# Designing a minibinder for a DUF930 protein

The target is a DUF930 domain-containing protein from Rhizobiaceae.

Target sequence: MIRPSRMLSAKVLSDPRSRKARKELALLSPPDQVEQLCGLEAMAQVGMWSETFRPDRIVAYAMADPQTNGNSFLAKGAALHSGRAWYALEFKCDLTEDRKKVVSFEFRVGEAIPREDWAEHNLPDEDTSVAPD

Starting minibinder: MKKRRYIAQLIILDSKGRRRRFDVRLIEDPLEELKKAIEEAEEKGDEIISFEEDDDDEPFVELRTSNGLTIKMFILAYEEEE

Structure prediction before any mutation:
């Protein structure tokens, strides 16, 4: 597991141009707030992880349902899109009591998921290639 | 000049308002993502409930699908280095 020392989602949300996003997140139920904030942290962290791999999309429910326990979110069966393939992703996220900040985050990128398994794992085929070519 | 990247979060809710899917993307052009979402909705016959392309906020769109799902896409500024 890779464990970044700096959390990224709070700065992303505090941007003056993210006011609509902050309002929409606040309207969600508490479990949904946890999932969305952790997804934001995951995409931000993974987006900075590798300049050559260049991950661009995360689906948290791909191979297993995530586990939400209070203010902790564990996605053991997530998937990460890069290029034209999906890769196994595991991440864990812990939030503050008020669910406004991520306090810890860790992740692991695994092996490519065979394309024949994508439909079974709720992985979009067409949406990963929105631009023709 | 610094290149800016954005995060698009997609929330899909059923007729009871429960989240059905969770999808997050790293993108480079917020207005192009908004345009793609609107074009796809029009091709599928989905109803556009609202959208925003405001100078002060990142783009947002809310859709209603023909089978009763609500889709919200909102975009956050992700990376800006001086």
């Amino acid at each position: 597991m890779i464990r970044p020392s700096r959390m990224l989602s709070a700065k992303v949300l505090s941007d003056p141009r993210s006011r609509k996003a902050r309002k929409e997140l606040a309207l969600l139920s508490p479990p949904d707030q946890v999932e969305q904030l952790c997804g934001l942290e995951a995409m931000a962290q993974v987006g900075m992880w590798s300049e050559t791999f260049r991950p661009d999309r995360i689906v948290a429910y791909a191979m297993a349902d995530p586990q939400t326990n209070g203010n902790s979110f564990l996605a053991k069966g997530a998937a990460l899109h890069s290029g034209r393939a999906w890769y196994a992703l595991e991440f864990k996220c812990d939030l503050t009591e008020d669910r406004k900040k991520v306090v810890s985050f860790e992740f692991r990128v695994g092996e490519a998921i065979p394309r024949e398994d994508w439909a079974e794992h709720n992985l979009p085929d067409e949406d990963t290639s929105v631009a023709p070519d | 000049m610094k290149k800016r990247r954005y995060i698009a979060q997609l929330i899909i809710l059923d007729s009871k308002g429960r989240r059905r899917r969770f999808d997050v993307r790293l993108i480079e052009d917020p207005l192009e993502e908004l345009k793609k979402a609107i074009e796809e909705a029009e091709e599928k016959g989905d109803e556009i409930i609202s959208f925003e392309e405001d100078d002060d906020d990142e783009p947002f769109v809310e859709l209603r699908t023909s089978n009763g799902l609500t889709i919200k896409m909102f975009i956050l500024a992700y990376e800006e280095e001086e």

All structures and binding changes described here are computational predictions, not experimental observations.

## The second strand and its neighbors

The first candidate puts histidine in place of the binder's Arg4, valine in place of Leu26 and methionine in place of Asp56. The predicted effect is negative. Val26, on the second strand, keeps leucine's contact with target Met43 and its backbone pairing with target Asp56. His4, in a loop, trades a salt bridge to target Asp15 for a hydrogen bond to Arg17, which may contribute.

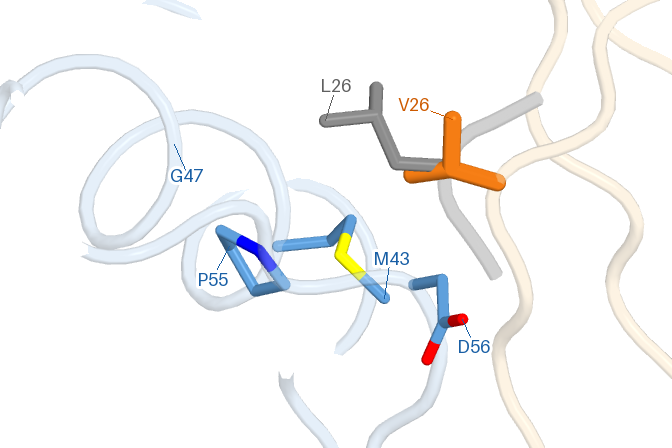
Valine in place of Leu26 near target Met43 and Asp56, with the old side chain gray, the new one orange and target residues blue. Here and below, any dashes link polar atoms that lie close in one sampled model; the text follows the consensus of the predictions, so the two can differ.

With tyrosine in place of both Val24 and Asp57, and valine in place of Leu76, the calculation is essentially indifferent, so the starting design remains the baseline. Tyr24 adds hydrogen bonds to target Glu35 and Gln36. On the fifth strand, however, Val76 retains only Val12 of leucine's hydrophobic patch on the target. Gains and losses may cancel.

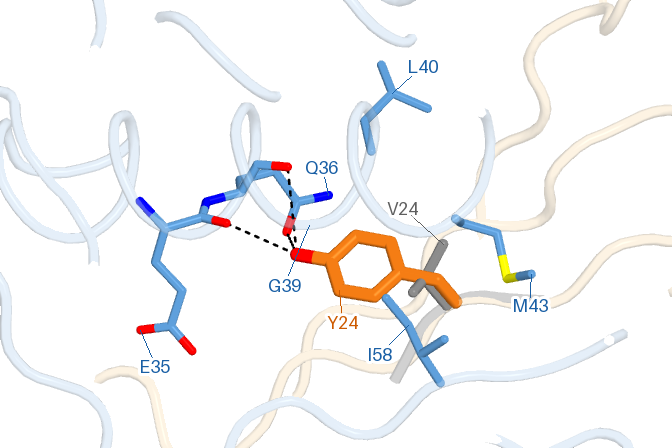
Tyrosine in place of Val24, with target Glu35, Gln36, Leu40 and Met43.

Next come leucine in place of Gln9, glutamate in place of Asp23 and valine in place of Ile71. This candidate is favored by the calculation and becomes the baseline. On the first strand, Leu9 exchanges hydrogen bonds to target Gln36 for nonpolar contact with Leu25. The longer Glu23 keeps the salt bridge to target Arg57 and also reaches Val59, while Val71 meets target Val130. Added hydrophobic contact plausibly explains the gain.

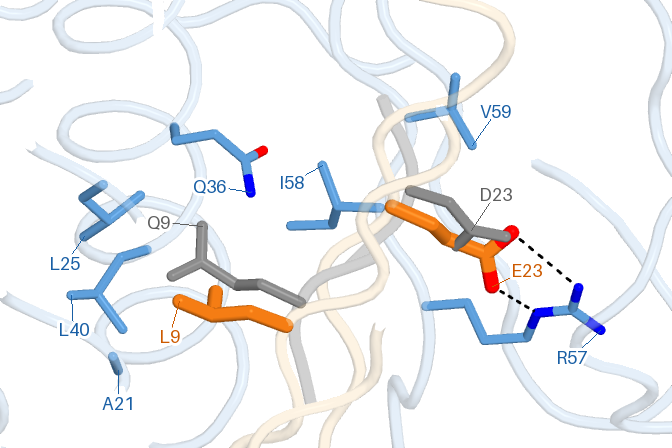
Leucine in place of Gln9 and glutamate in place of Asp23, with target Leu25, Gln36, Arg57 and Val59.

Glutamate in place of both Tyr6 and Lys44, with glycine in place of Leu26, is strongly disfavored by the calculation. The model cannot place this binder reliably, so there are no new contacts to read. Glycine removes the side chain that covered target Met43 and may loosen the strand, while Glu44 reverses a helix charge that paired with target Asp133.

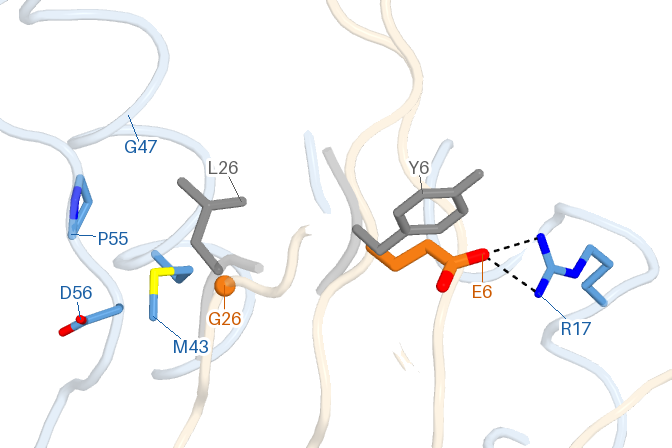
Glycine in place of Leu26 and glutamate in place of Tyr6, with target Arg17, Met43 and Asp56.

Another candidate has histidine in place of Phe22, glycine in place of Ala77 and glutamate in place of Tyr78. It is expected to be a much weaker binder. His22, on the second strand, stays against target Leu28, Asp32 and Gln36 but loses the backbone hydrogen bond to Tyr61. Glu78 gives up tyrosine's packing and hydrogen bond at target Ala44, a nonpolar spot probably ill suited to a charge.

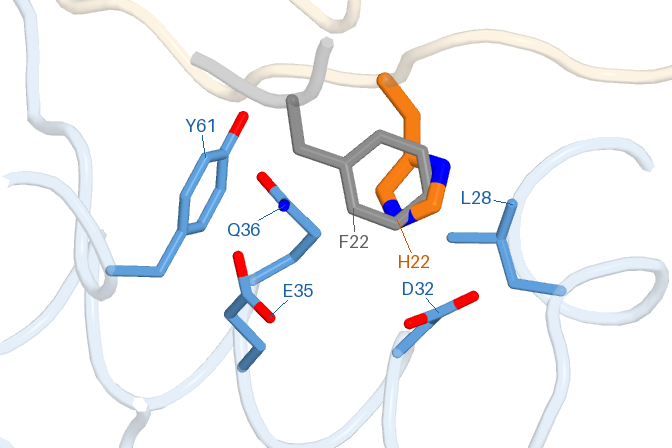
Histidine in place of Phe22, with target Leu28, Asp32, Gln36 and Tyr61.

For asparagine in place of Phe22, phenylalanine in place of Leu26, tryptophan in place of Glu58 and lysine in place of Leu76, the predicted effect is strongly negative. Asn22 hydrogen-bonds to target Glu35 but lets go of Tyr61, Phe26 loses the backbone pairing with target Asp56, and Trp58 forfeits a salt bridge to target Arg19. Lys76 brings a charge up against target Val12. Any of these could be costly.

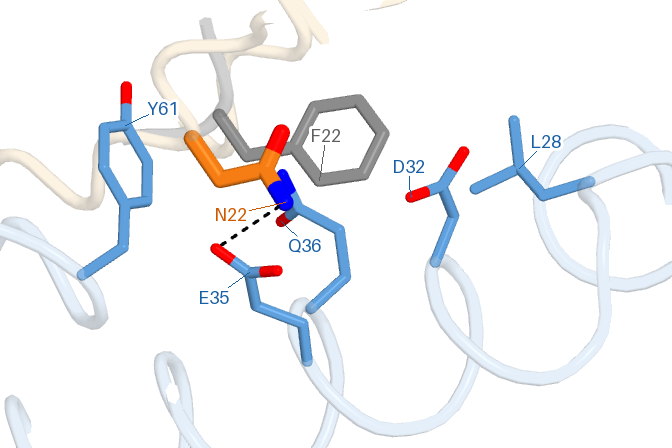
Asparagine in place of Phe22, with target Glu35, Gln36 and Tyr61.

Serine in place of Ile11, threonine in place of Arg25 and isoleucine in place of Leu26 give what is expected to be a far weaker binder. Ile26 preserves leucine's contacts, but Ser11, on the first strand, no longer reaches target Leu28. Thr25 lacks arginine's hydrogen bonds to the backbone of target Thr128 and Ser129. The shorter side chains probably leave too little touching the target.

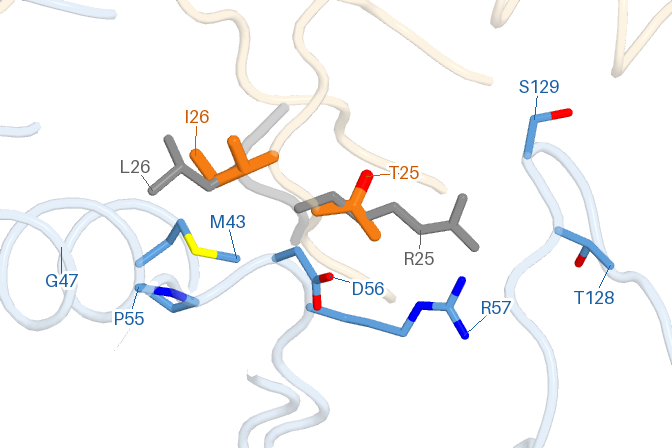
Threonine in place of Arg25 and isoleucine in place of Leu26, with target Met43, Arg57, Thr128 and Ser129.

A candidate with lysine in place of Arg5, phenylalanine in place of Leu13 and glutamate in place of Arg21 is disfavored by the calculation. Phe13 still touches target Leu28. Glu21 removes a positive charge from beside target Arg57, which ought to help, but loses the hydrogen bond to the backbone of Asn122. Lys5 likewise drops one to target Gly47. Arginine's reach may matter more here than charge repulsion.

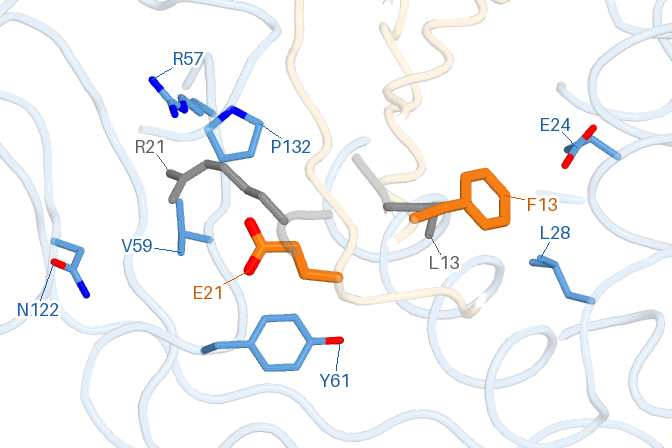
Glutamate in place of Arg21 and phenylalanine in place of Leu13, with target Leu28, Arg57, Tyr61 and Asn122.

## The fifth strand and the target's helices

Now serine goes in place of Phe22, glycine in place of Ala77 and leucine in place of Glu79. The predicted effect is positive, and all three enter the baseline. Ser22 hydrogen-bonds to target Glu35 and Gln36 and, unlike histidine or asparagine, keeps the backbone bond to Tyr61. Gly77 makes a backbone hydrogen bond to target Ser18. In the following loop, Leu79 lies across target Ala44, Gly47 and Met48, a nonpolar surface that glutamate only grazed. Gly77 also appeared in a disfavored candidate, so it is no guarantee by itself.

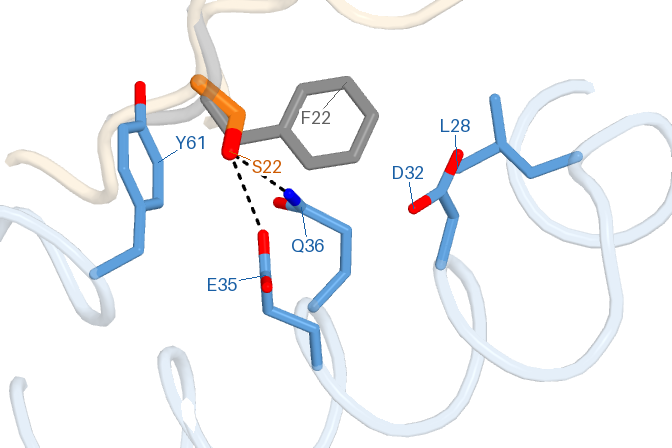
Serine in place of Phe22, with target Glu35, Gln36 and Tyr61.

The next mutations are aspartate in place of both Tyr6 and Leu76, isoleucine in place of Arg19 and methionine in place of Leu63. The calculation disfavors them heavily. Asp6 gains a salt bridge to target Arg17, but Ile19 loses one to target Glu35. Asp76 keeps only target Ala21, abandoning Val12 and Ser18. As with lysine, a charge on this largely hydrophobic patch is a likely liability.

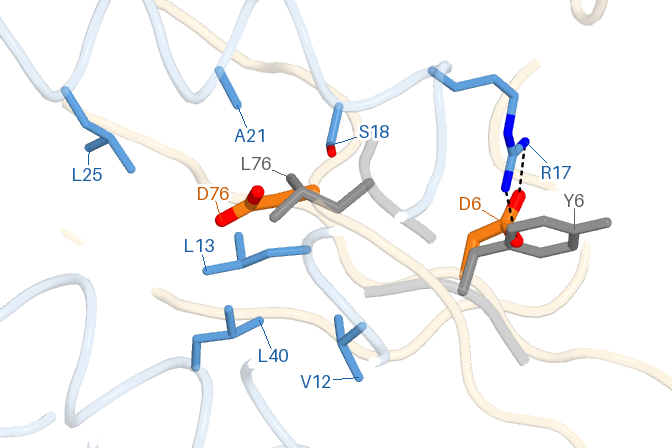
Aspartate in place of Leu76 and Tyr6, with target Val12, Arg17, Ser18 and Ala21.

With arginine in place of Lys44, serine in place of Asn67 and tyrosine in place of Phe74, the design is expected to be a weaker binder. Tyr74 keeps the ring against target Lys20, Ala21 and Glu24 and adds a hydrogen bond to Glu24, while binder position 67 stays out of contact. Arg44 loses both the salt bridge to target Asp133 and the hydrogen bond to Ala131, perhaps outweighing that addition.

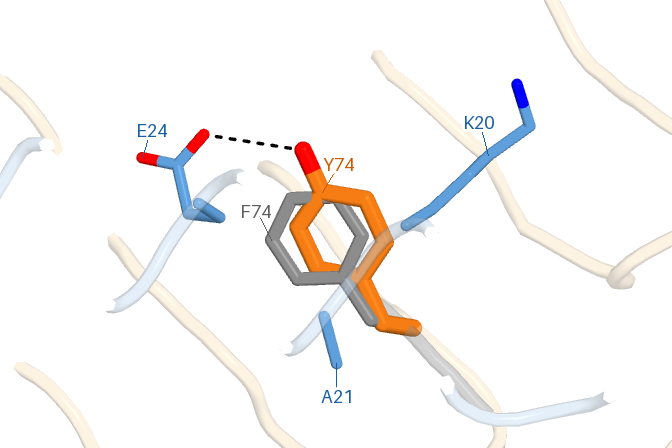
Tyrosine in place of Phe74, with target Lys20, Ala21 and Glu24.

Glutamine in place of Leu10, valine in place of Arg21, tyrosine in place of Ile75 and glutamate in place of Gly77 have a strongly negative predicted effect. Gln10 swaps hydrophobic contact with target Val130 for hydrogen bonds, and Val21 and Tyr75 lose steady contact altogether. Glu77 gives up the bond to target Ser18 and sits near target Asp15, where repulsion is likely.

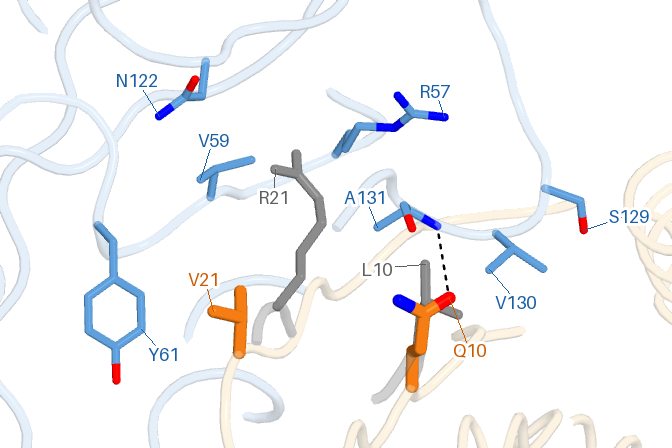
Valine in place of Arg21 and glutamine in place of Leu10, with target Arg57, Asn122, Val130 and Ala131.

A candidate carrying lysine in place of Ile11, isoleucine in place of Arg21 and asparagine in place of Gly77 is also strongly disfavored by the calculation. Asn77 retains the backbone bond to target Ser18, and Lys11 even gains a salt bridge to target Asp32. Ile21 loses the bond to target Asn122, but the contacts hardly explain so large a drop.

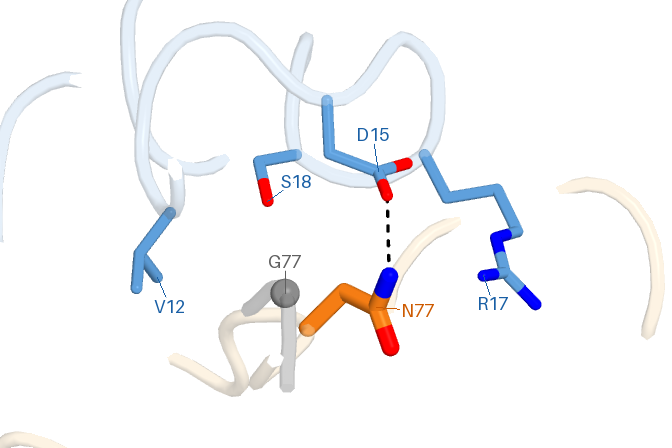
Asparagine in place of Gly77, with target Val12, Asp15, Arg17 and Ser18.

## Around the target's Arg57 and C-terminal loop

Here tryptophan goes in place of Arg25, arginine in place of Glu33, tyrosine in place of Leu63 and aspartate in place of Glu80. The result is expected to be a stronger binder and becomes the baseline. Trp25 removes a like charge beside target Arg57 and lays its ring against both Arg57 and Val130. Threonine also removed that charge but did not reach Val130, so size may matter. Arg33, on the binder's helix, adds a hydrogen bond to the backbone of target Thr128. Tyr63 remains peripheral, and Asp80 preserves the salt bridge to target Lys11.

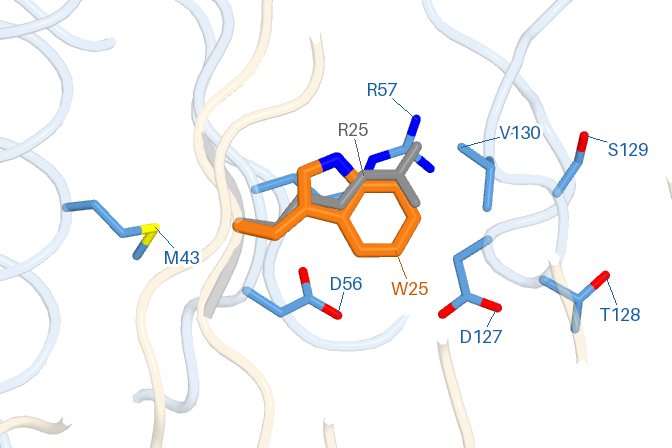
Tryptophan in place of Arg25, with target Arg57, Thr128 and Val130.

For phenylalanine in place of Tyr6, asparagine in place of Arg21 and tryptophan in place of Phe60, the predicted effect is negative. The new rings at 6 and 60 keep their contacts with target Arg17 and Lys20, respectively. Asn21 loses the bond to target Asn122, and the neighboring Ser22 loses its bond to target Tyr61, suggesting that this end of the strand is less well anchored.

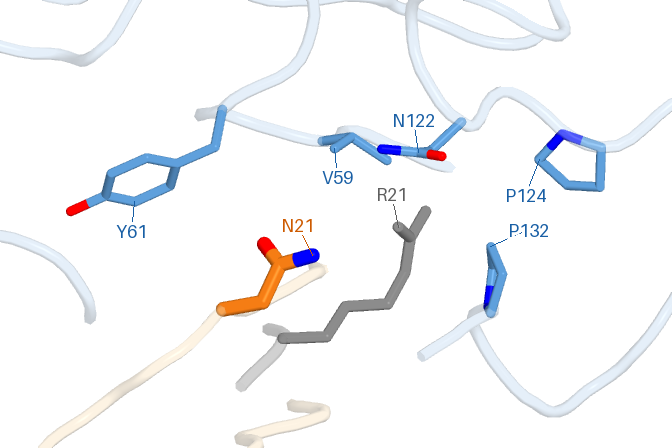
Asparagine in place of Arg21, with target Val59, Tyr61 and Asn122.

Alanine in place of Tyr6, leucine in place of Glu23 and valine in place of Glu81 are heavily disfavored by the calculation. Ala6 no longer reaches target Arg17, Leu23 cannot form the salt bridge to target Arg57, and Val81 only brushes target Met48. Losing both arginine contacts probably contributes.

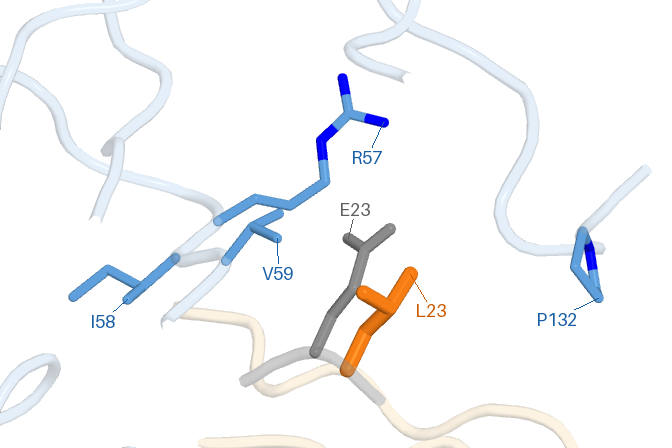
Leucine in place of Glu23, with target Arg57, Ile58 and Val59.

## What the target asks of a binder

The best design is the baseline that introduced Trp25. It is predicted to bind much more strongly than the start, with a confidently modelled interface.

Final sequence: MKKRRYIALLIILDSKGRRRRSEVWLIEDPLERLKKAIEEAEEKGDEIISFEEDDDDEPFVEYRTSNGLTVKMFILGYLDEE

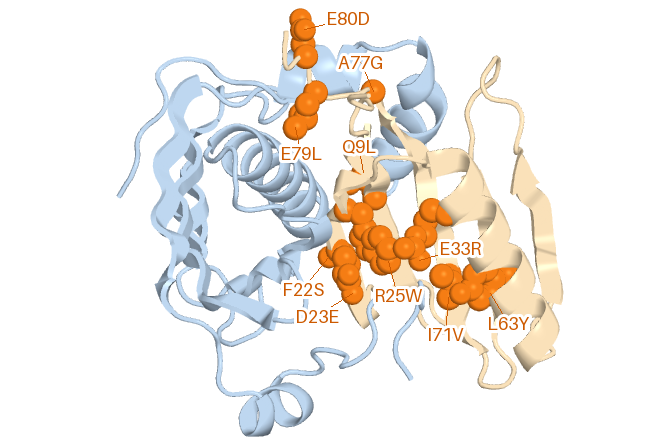
The final complex, with the target pale blue, the binder pale orange and side chains that differ from the start as orange spheres.

Because the mutations came in groups, preferences at single positions are inferences. The predictions favor a second strand whose Val24 and Leu26 pair with the backbone of target Ile58 and Asp56 while covering Met43. Along that strand they favor arginine at 21 to reach target Asn122, serine at 22 for target Glu35 and Gln36, an acid at 23 for target Arg57, and a large aromatic at 25 against target Arg57 and Val130.

Elsewhere they favor leucine at binder positions 9, 76 and 79, facing target Leu25, Val12 and Met48, respectively. Tyr6 and Phe74 are worth keeping against target Arg17 and Ala21, as are the salt bridges from binder Arg19 to target Glu35 and from binder Asp80 to target Lys11.

The predictions argue against a charge at binder position 76, an acid at 77 beside target Asp15, and loss of the acid at 23. Every candidate that replaces binder Tyr6, Arg21 or Leu26 is disfavored, and a new salt bridge or hydrogen bond often fails to compensate for what is lost elsewhere.